# A nanobody against an RNA-binding S4 domain-containing protein

The surface this nanobody covers has a hydrophobic patch, a helix bearing positive charges and an acidic edge. It belongs to an RNA-binding S4 domain-containing protein from the FCB group of bacteria. All structures and binding effects described here are computed, and none is measured.

Target: MMRLDLYLKRCCLTKQRSEAKRACDNGIVEVDGQTAKAGRPVKVGQRLSISFLDQYLEVEITGLPMRNVSKTDARTYYEILRDDEREATDF

Starting nanobody: QVQLVESGGGLAKPGGSLRLSCVATGTSYSMDDVGWYRQAPGKDRELVAEITESGKANYADSVKGRFTISRDDAKNAVYLQMSDLKSEDTAVYYCNIGFNKRIGYILLGLHYWGQGTRVTVSS

Predicted complex (target, then binder):
């Protein structure tokens, strides 16, 4: 089991672990459709999304980097499912 | 959405040359680090060459002096010039292009994979 913020950092999706924690604290990160805090355990097969206004990213977790890995290897631990601008819905 | 289109693969004889191209479309983001990987039958995918956002290139030992990676940021393109090809260079070659994406105040580094282009080197 790996913390969400550590996963984001080790996969080089965020530059720093504090950036990953800030994203989770701001409520813009979901795991399998549910808002997730930085300490949320993640596992292979889950879908992680990051969204703010009209920006949206969704990835599938394909592996867990159990230690620091090179930037080259970090790219193998997720698959991008969707990366687009999402139209804001009316309130 | 980002789409990567690879081209330039095919058949070559030992000592020959090929030039691989990979062009990204569907994004206004700038490229971060970019590279080429390859996977031969029965082997793990390996890094062949990468070139950083600052222009620094790194190569696998097996291709140093024979392959040259380059990038064209205006076209969102990356290239691999392959020279002095050997049978052990036979593999499917995948481009990997990173993009910087900002969502809110968070800067993300997103890496996309191409579908692969086959290179076969045989006498």
């Amino acid at each position: 089991m790996m913390r969400l913020d550590l996963y984001l950092k080790r996969c080089c999706l965020t530059k720093q672990r504090s950036e990953a924690k800030r994203a989770c604290d701001n409520g813009i990160v979901e795991v399998d459709g549910q808002t997730a805090k930085a300490g949320r355990p993640v596992k292979v097969g889950q879908r992680l999304s990051i969204s703010f206004l009209d920006q949206y990213l969704e990835v599938e977790i394909t592996g867990l980097p159990m230690r620091n890995v090179s930037k080259t290897d970090a790219r193998t631990y997720y698959e991008i499912l969707r990366d687009d601008e999402r139209e804001a819905t009316d309130f | 959405q980002v789409q990567l289109v690879e081209s330039g693969g095919g058949l070559a004889k030992p000592g020959g040359s090929l030039r691989l191209s990979c062009v990204a479309t569907g994004t206004s983001y700038s490229m971060d680090d970019v590279g080429w990987y390859r996977q031969a039958p029965g082997k793990d995918r390996e890094l062949v060459a990468e070139i950083t956002e600052s222009g620094k290139a790194n190569y696998a030992d097996s291709v140093k002096g024979r392959f040259t990676i380059s990038r064209d940021d205006a076209k969102n393109a990356v290239y691999l010039q392959m020279s002095d090809l050997k049978s052990e260079d036979t593999a499917v070659y995948y481009c990997n292009i990173g993009f910087n994406k900002r969502i809110g105040y968070i800067l993300l580094g997103l890496h996309y994979w191409g579908q692969g282009t086959r290179v076969t080197v045989s006498s």

Residues are numbered sequentially along each chain, without an antibody numbering scheme. Replacements are always in the binder, and each mutant is built from and compared with the working design, the best so far.

## The basic helix

The first mutant carries D33Y in CDR1, where the aspartate forms salt bridges with the target's K71 and R75. Predicted binding is weaker, and no reliable pose emerges. Tyrosine is bulky and neutral, so it probably cannot stand in for a carboxylate between two positive charges.

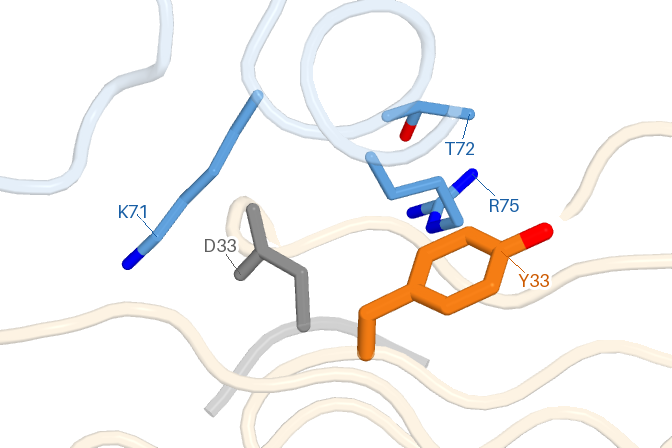
D33Y beside the target's K71, T72 and R75, with the old side chain gray, the new one orange and target residues blue. Throughout, dashed lines are the polar contacts of just the one model drawn; the text follows the consensus of the predictions, so the two can differ.

H111D replaces a CDR3 histidine that lies against the target's R75, hydrogen-bonds to it and reaches Y78 through a backbone hydrogen bond. This is predicted to be very damaging, and the binder's placement becomes uncertain. An acid beside an arginine looks attractive, but the histidine's shape and packing may matter more than charge.

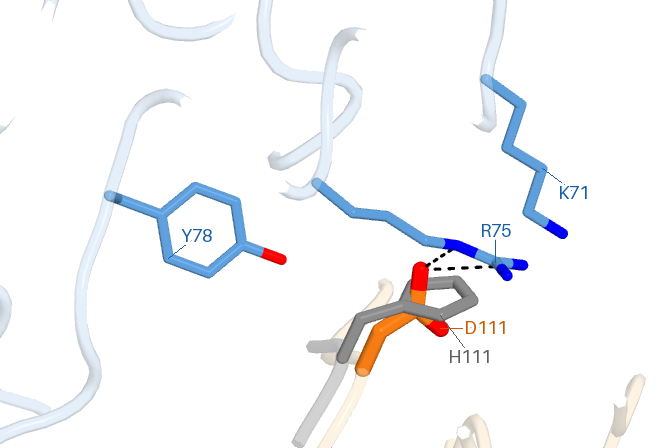
H111D with the target's K71, R75 and Y78.

The next mutant combines E50R, N96S and Y112E. The binder's E50 and N96 only graze the target's R75, with E50 also near T72, while its Y112 rests on the target's I80 and D83 and hydrogen-bonds to D83. The mutant comes out far behind in the prediction, without a dependable pose. Both new charges would face like charges, though neither can be blamed alone.

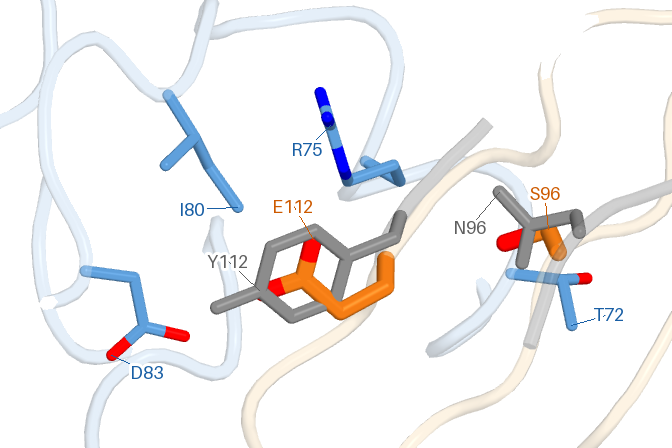
Y112E and N96S with the target's T72, R75, I80 and D83.

## CDR3 and the hydrophobic patch

I106V, L107D and G109N alter one stretch of CDR3. I106 contacts the target's A23, L107 brushes its L13, T14 and K15, and G109 makes a backbone-to-backbone hydrogen bond with its L13. Together they are expected to hurt, and the binding mode is unresolved. A loss of hydrophobic surface is one possible cause.

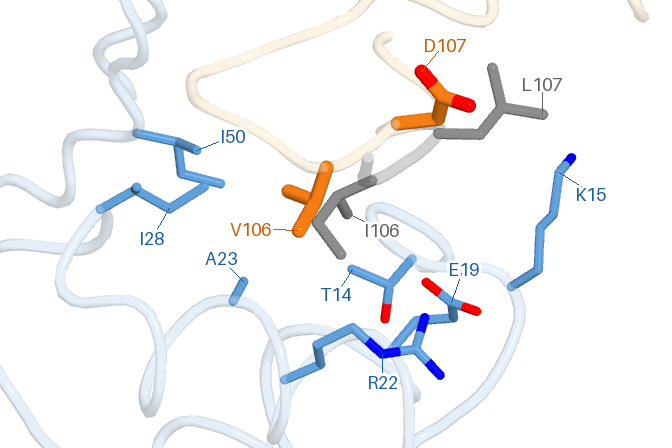
I106V and L107D, overlaid on the earlier pose, near the target's T14, K15, E19, R22, A23, I28 and I50.

L110E puts an acid where the binder's leucine presses against the target's L57. Predicted binding is much weaker, with no trustworthy pose. In the existing arrangement, the carboxylate would probably lose water among hydrophobic neighbors without gaining a partner.

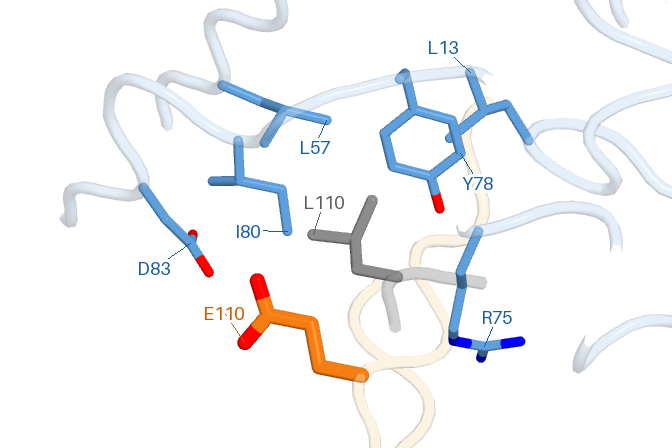
L110E with the target's L13, L57, R75, Y78, I80 and D83.

L110M offers the same target residue, L57, a different hydrophobic side chain. It is expected to be a weaker binder, though by less than the glutamate mutant, and its pose is also uncertain. Leucine's compact, branched shape may fit better than a flexible methionine.

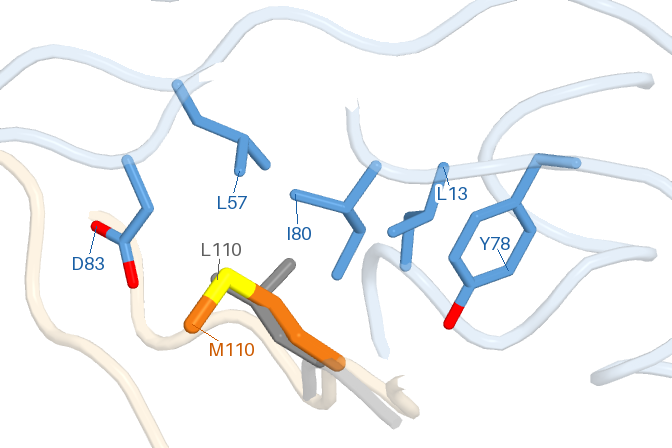
L110M with the target's L13, L57, Y78, I80 and D83.

N96D, L107W and Y112L come together. The binder's N96 and L107 have only glancing contacts, near the target's R75 and L13 to K15 respectively, whereas Y112 engages its I80 and D83. The set is predicted to be highly damaging and yields no clear pose. Leucine cannot supply the side-chain hydrogen bond to D83 and tryptophan may crowd the loop, but these effects cannot be separated.

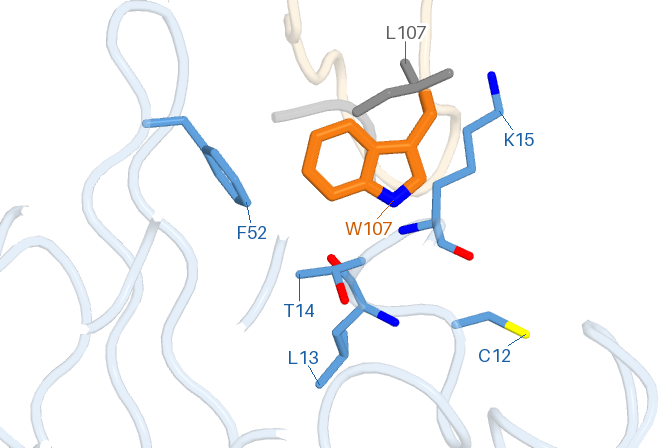
L107W with the target's C12, L13, T14, K15 and F52.

Another mutant carries Y105K, I106Q and H111V. Y105 has no lasting target contact, I106 meets the target's A23, and H111 holds its R75 and Y78. This one falls far behind in the prediction and cannot be placed reliably. Removing the histidine ring and making a hydrophobic contact polar could both contribute.

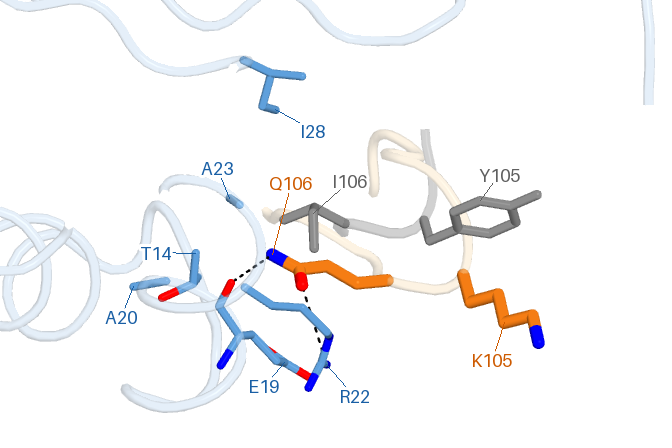
I106Q and Y105K with the target's T14, E19, A20, R22, A23 and I28.

Y29F and G109Y now accompany L110E. Y29, in CDR1, skims the target's Q55 and D83, G109 bonds to the backbone of its L13, and L110 sits on its L57. The combination is predicted to be tolerated, with no clear gain, so the working design stays. The pose shifts: F29 has no steady contact, Y109 lies against the target's K71, and E110 forms a salt bridge with its R75. The binder's I103 leaves the target's S51 and F52 and picks up L57. Finding a charged partner may explain why glutamate is acceptable here, so a replacement's cost can depend on its companions.

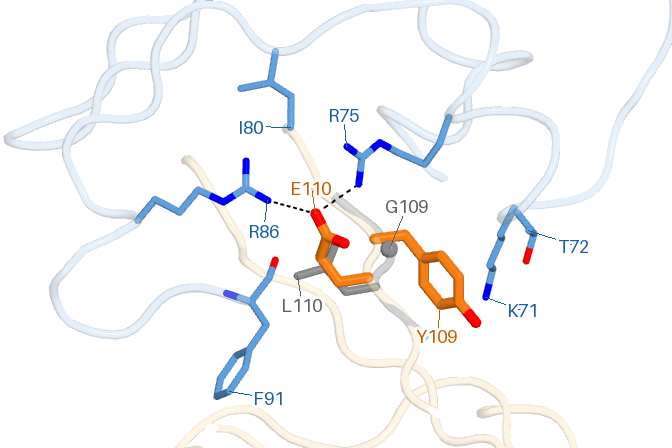
L110E and G109Y, with the old binder overlaid on the new pose, near the target's K71, T72, R75, I80, R86 and F91.

## Around the target's R75, Q55 and F52

H111Q swaps the histidine that contacts the target's R75 and Y78 for an amide. Predicted binding is weaker, and the pose is in doubt. Glutamine can still hydrogen-bond, which suggests that the flat ring contributes something more.

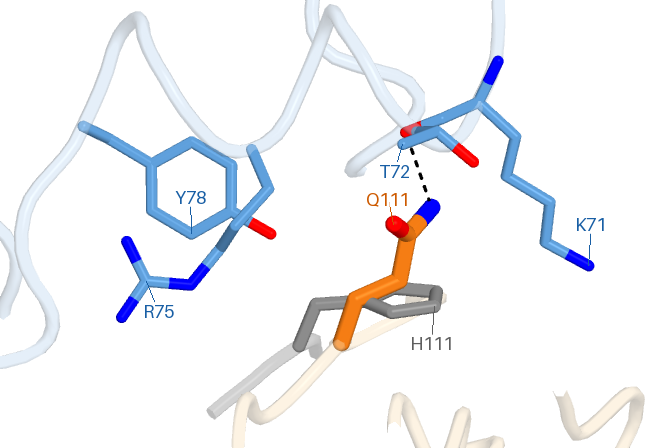
H111Q with the target's K71, T72, R75 and Y78.

R102P replaces a CDR3 arginine that hardly reaches the target's Q55. The prediction comes out about level, and the proline is not kept. It remains just as peripheral. The binder gains a backbone hydrogen bond from G104 to the target's Q55 and two contacts with its K71, but H111 loses its hydrogen bonds to R75 and Y78. These gains and losses may cancel.

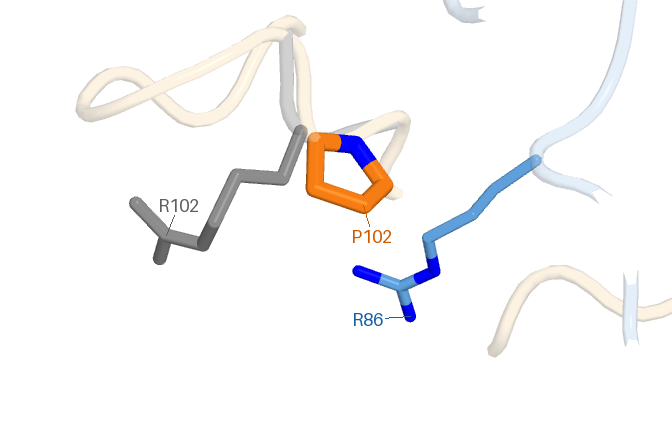
R102P with the target's R86.

G104A adds a methyl group to a CDR3 glycine that only just meets the target's F52. This is predicted to be strongly advantageous, and it becomes the working design. The alanine nestles against F52. Elsewhere, the binder's G109 gains a backbone hydrogen bond to the target's Y78 and its W113 settles on R75 and T76, while its I103 loses S51. The methyl probably fills a small gap, and may also steady the loop by limiting backbone freedom.

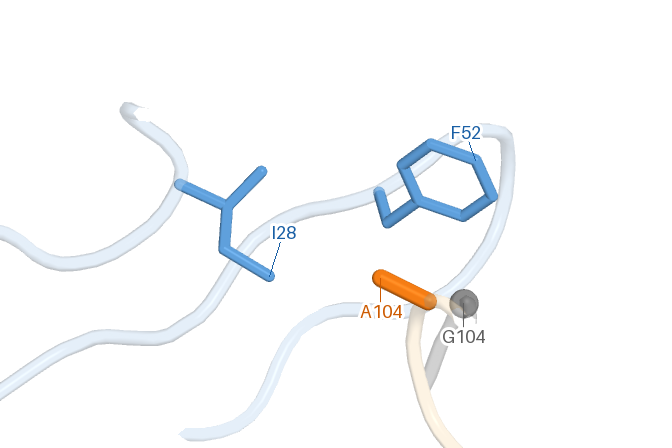
G104A with the target's I28 and F52.

## The CDR3 loop and its charged neighbors

On this alanine background come N100K, K101L and A104I. N100 makes no steady contact, K101 lies against the target's D83 and forms a salt bridge with it, and A104 touches its F52. The mutant is expected to be a much weaker binder, and no convincing pose is found. The lost charge pair and the extra bulk at position 104 are both suspects.

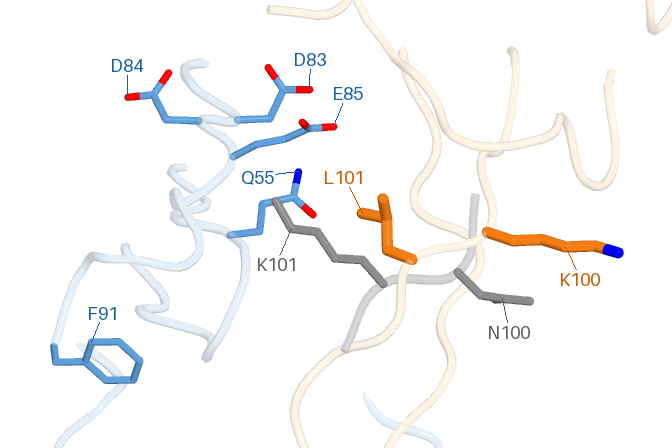
K101L and N100K with the target's Q55, D83, D84, E85 and F91.

K101L alone isolates the lysine paired with the target's D83. Predicted binding is again much weaker. The leucine merely brushes the target's Q55, and new contacts elsewhere with its K15 and S51 do not compensate. The acidic edge appears to need a positive partner here, and this replacement could account for the previous result by itself.

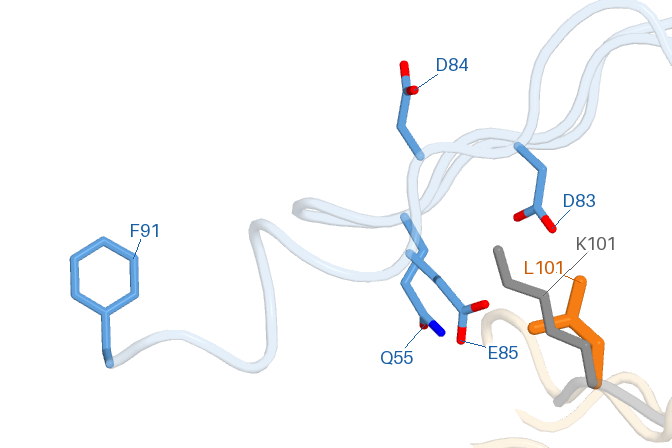
K101L with the target's Q55, D83, D84, E85 and F91.

The next mutant has R102L, Y105G and G109E. In the working design, R102 makes a backbone hydrogen bond to the target's Q55, Y105 grazes its R22, and G109 makes backbone hydrogen bonds to its L13 and Y78. The trio comes out ahead in the prediction, and all three are carried forward. L102 and G105 keep their predecessors' contacts. E109 keeps L13, gives up Y78 and adds a salt bridge with the target's K71, while the binder's L108 leaves the target's I50. The new charge pair is a plausible source of the gain, though it is not tested alone.

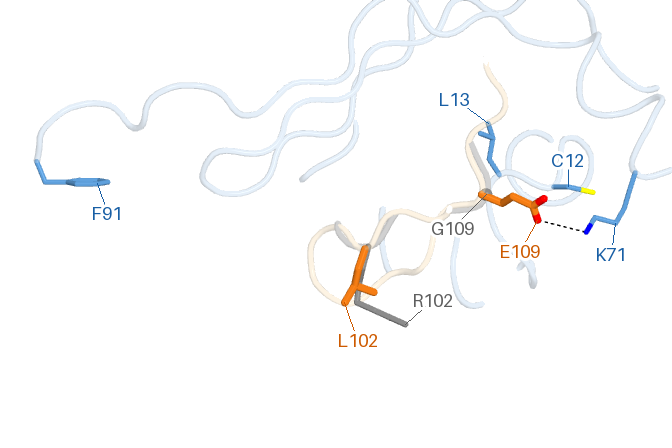
G109E and R102L with the target's C12, L13, K71 and F91.

I103L, I106A and L107I keep the loop hydrophobic but reshape it. I103 rests on the target's Q55, I106 on its R22 and A23, and L107 lies loosely by its L13 and T14. They are expected to hurt badly. L103 still meets Q55 and I107 skims K15, but A106 has no steady contact. The binder's E109 also loses its bond to the target's L13, and its L110 loses I80. The shorter side chain at 106 may help unseat the loop, although the other two replacements could share the blame.

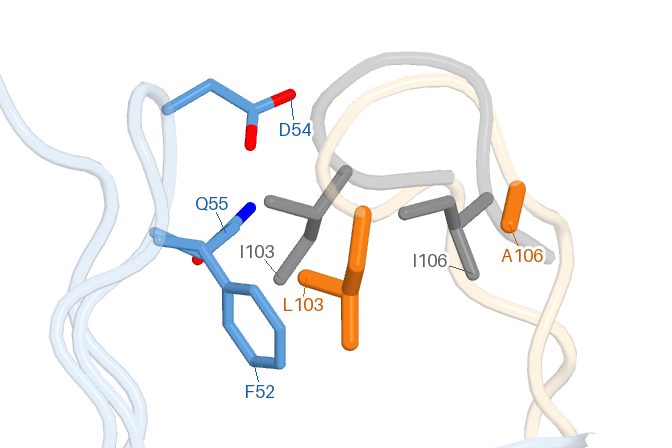
I103L and I106A, with the old binder overlaid on the new pose, near the target's F52, D54 and Q55.

## The acidic edge and the target's R75

K101R, A104V and Y112N change the lysine paired with the target's D83, the alanine on its F52 and the tyrosine on its I80 and D83. The mutant is predicted to bind much more weakly. R101 forms salt bridges with the target's D83 and E85, and V104 reaches both I28 and F52, but N112 scarcely meets I80 and loses D83. Losing the ring may outweigh the additions, or the larger residues may fit poorly. New contacts do not guarantee a better prediction.

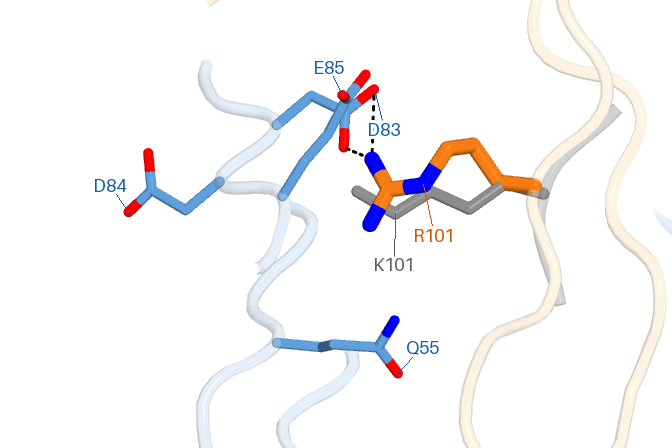
K101R with the target's Q55, D83, D84 and E85.

H111Y places a larger ring at the histidine's site beside the target's R75 and Y78. It comes out behind in the prediction. Tyrosine preserves the local contacts, yet the binder's D33 loses its salt bridge with the target's K71, its E50 leaves T72 and its I106 leaves R22. The binder's L108 does regain the target's I50. The extra bulk may displace neighboring parts of the interface.

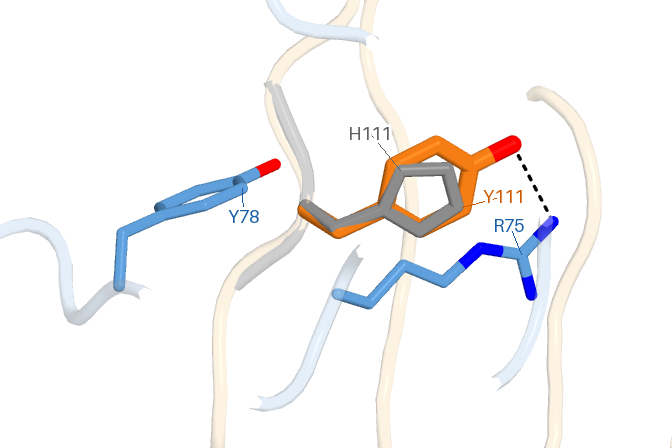
H111Y with the target's R75 and Y78.

Y29R, S54D and Y112H span all three CDRs. The binder's Y29 and S54 have no lasting contacts in the working design, while Y112 sits on the target's I80 and D83 and hydrogen-bonds to D83. Predicted binding is stronger, and all three are kept. R29 forms salt bridges with the target's D83 and E85, H112 preserves the tyrosine's contacts, and the binder's D54 still has no steady partner. The binder's K101 also engages the target's Q55, as its L102 lets go. Extra positive charge at the acidic edge is a likely contributor, though no mutant isolates it.

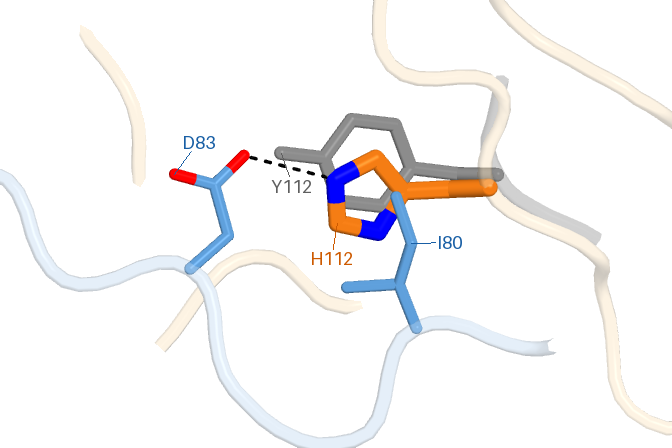
Y112H with the target's I80 and D83.

## The whole interface

That mutant is the best design overall. It carries Y29R, S54D, R102L, G104A, Y105G, G109E and Y112H, has a confidently modelled interface and is expected to be a much stronger binder than the starting nanobody.

Final nanobody: QVQLVESGGGLAKPGGSLRLSCVATGTSRSMDDVGWYRQAPGKDRELVAEITEDGKANYADSVKGRFTISRDDAKNAVYLQMSDLKSEDTAVYYCNIGFNKLIAGILLELHHWGQGTRVTVSS

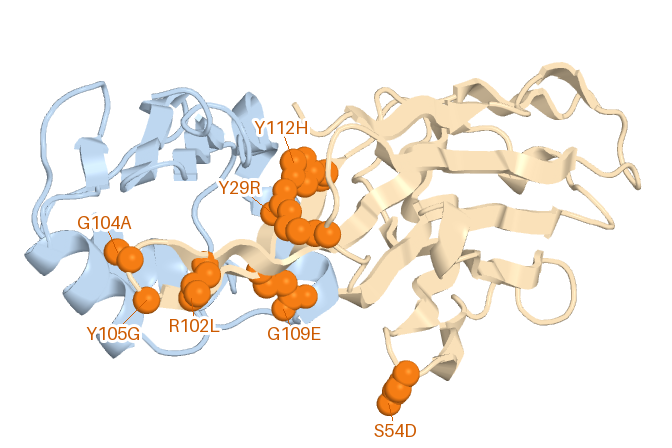
The final complex, with the target pale blue, the binder pale orange and side chains that differ from the start as orange spheres.

The predictions favor matching charge on both sides of the site. Acids at binder positions 33, 50 and 109 face the target's K71 and R75, while lysine at 101 and arginine at 29 face its acidic edge at D83 and E85. Of these, D33 and K101 have support from single replacements.

Between the charges, the predictions favor closely fitted hydrophobic side chains: the binder's A104 on the target's F52, I103 on I50 and F52, I106 on A23, and L110 on L57 and I80. Histidine at binder position 111 outperforms every alternative tried beside the target's R75. Position 112 appears to want a ring that can hydrogen-bond to the target's D83, either tyrosine or histidine.

They argue against removing the charge at 33 or 101, replacing H111, or putting an acid at 110 without a charged partner. Enlarging A104, shortening I106 and removing the ring at 112 also look unfavorable, although these appear only in combinations.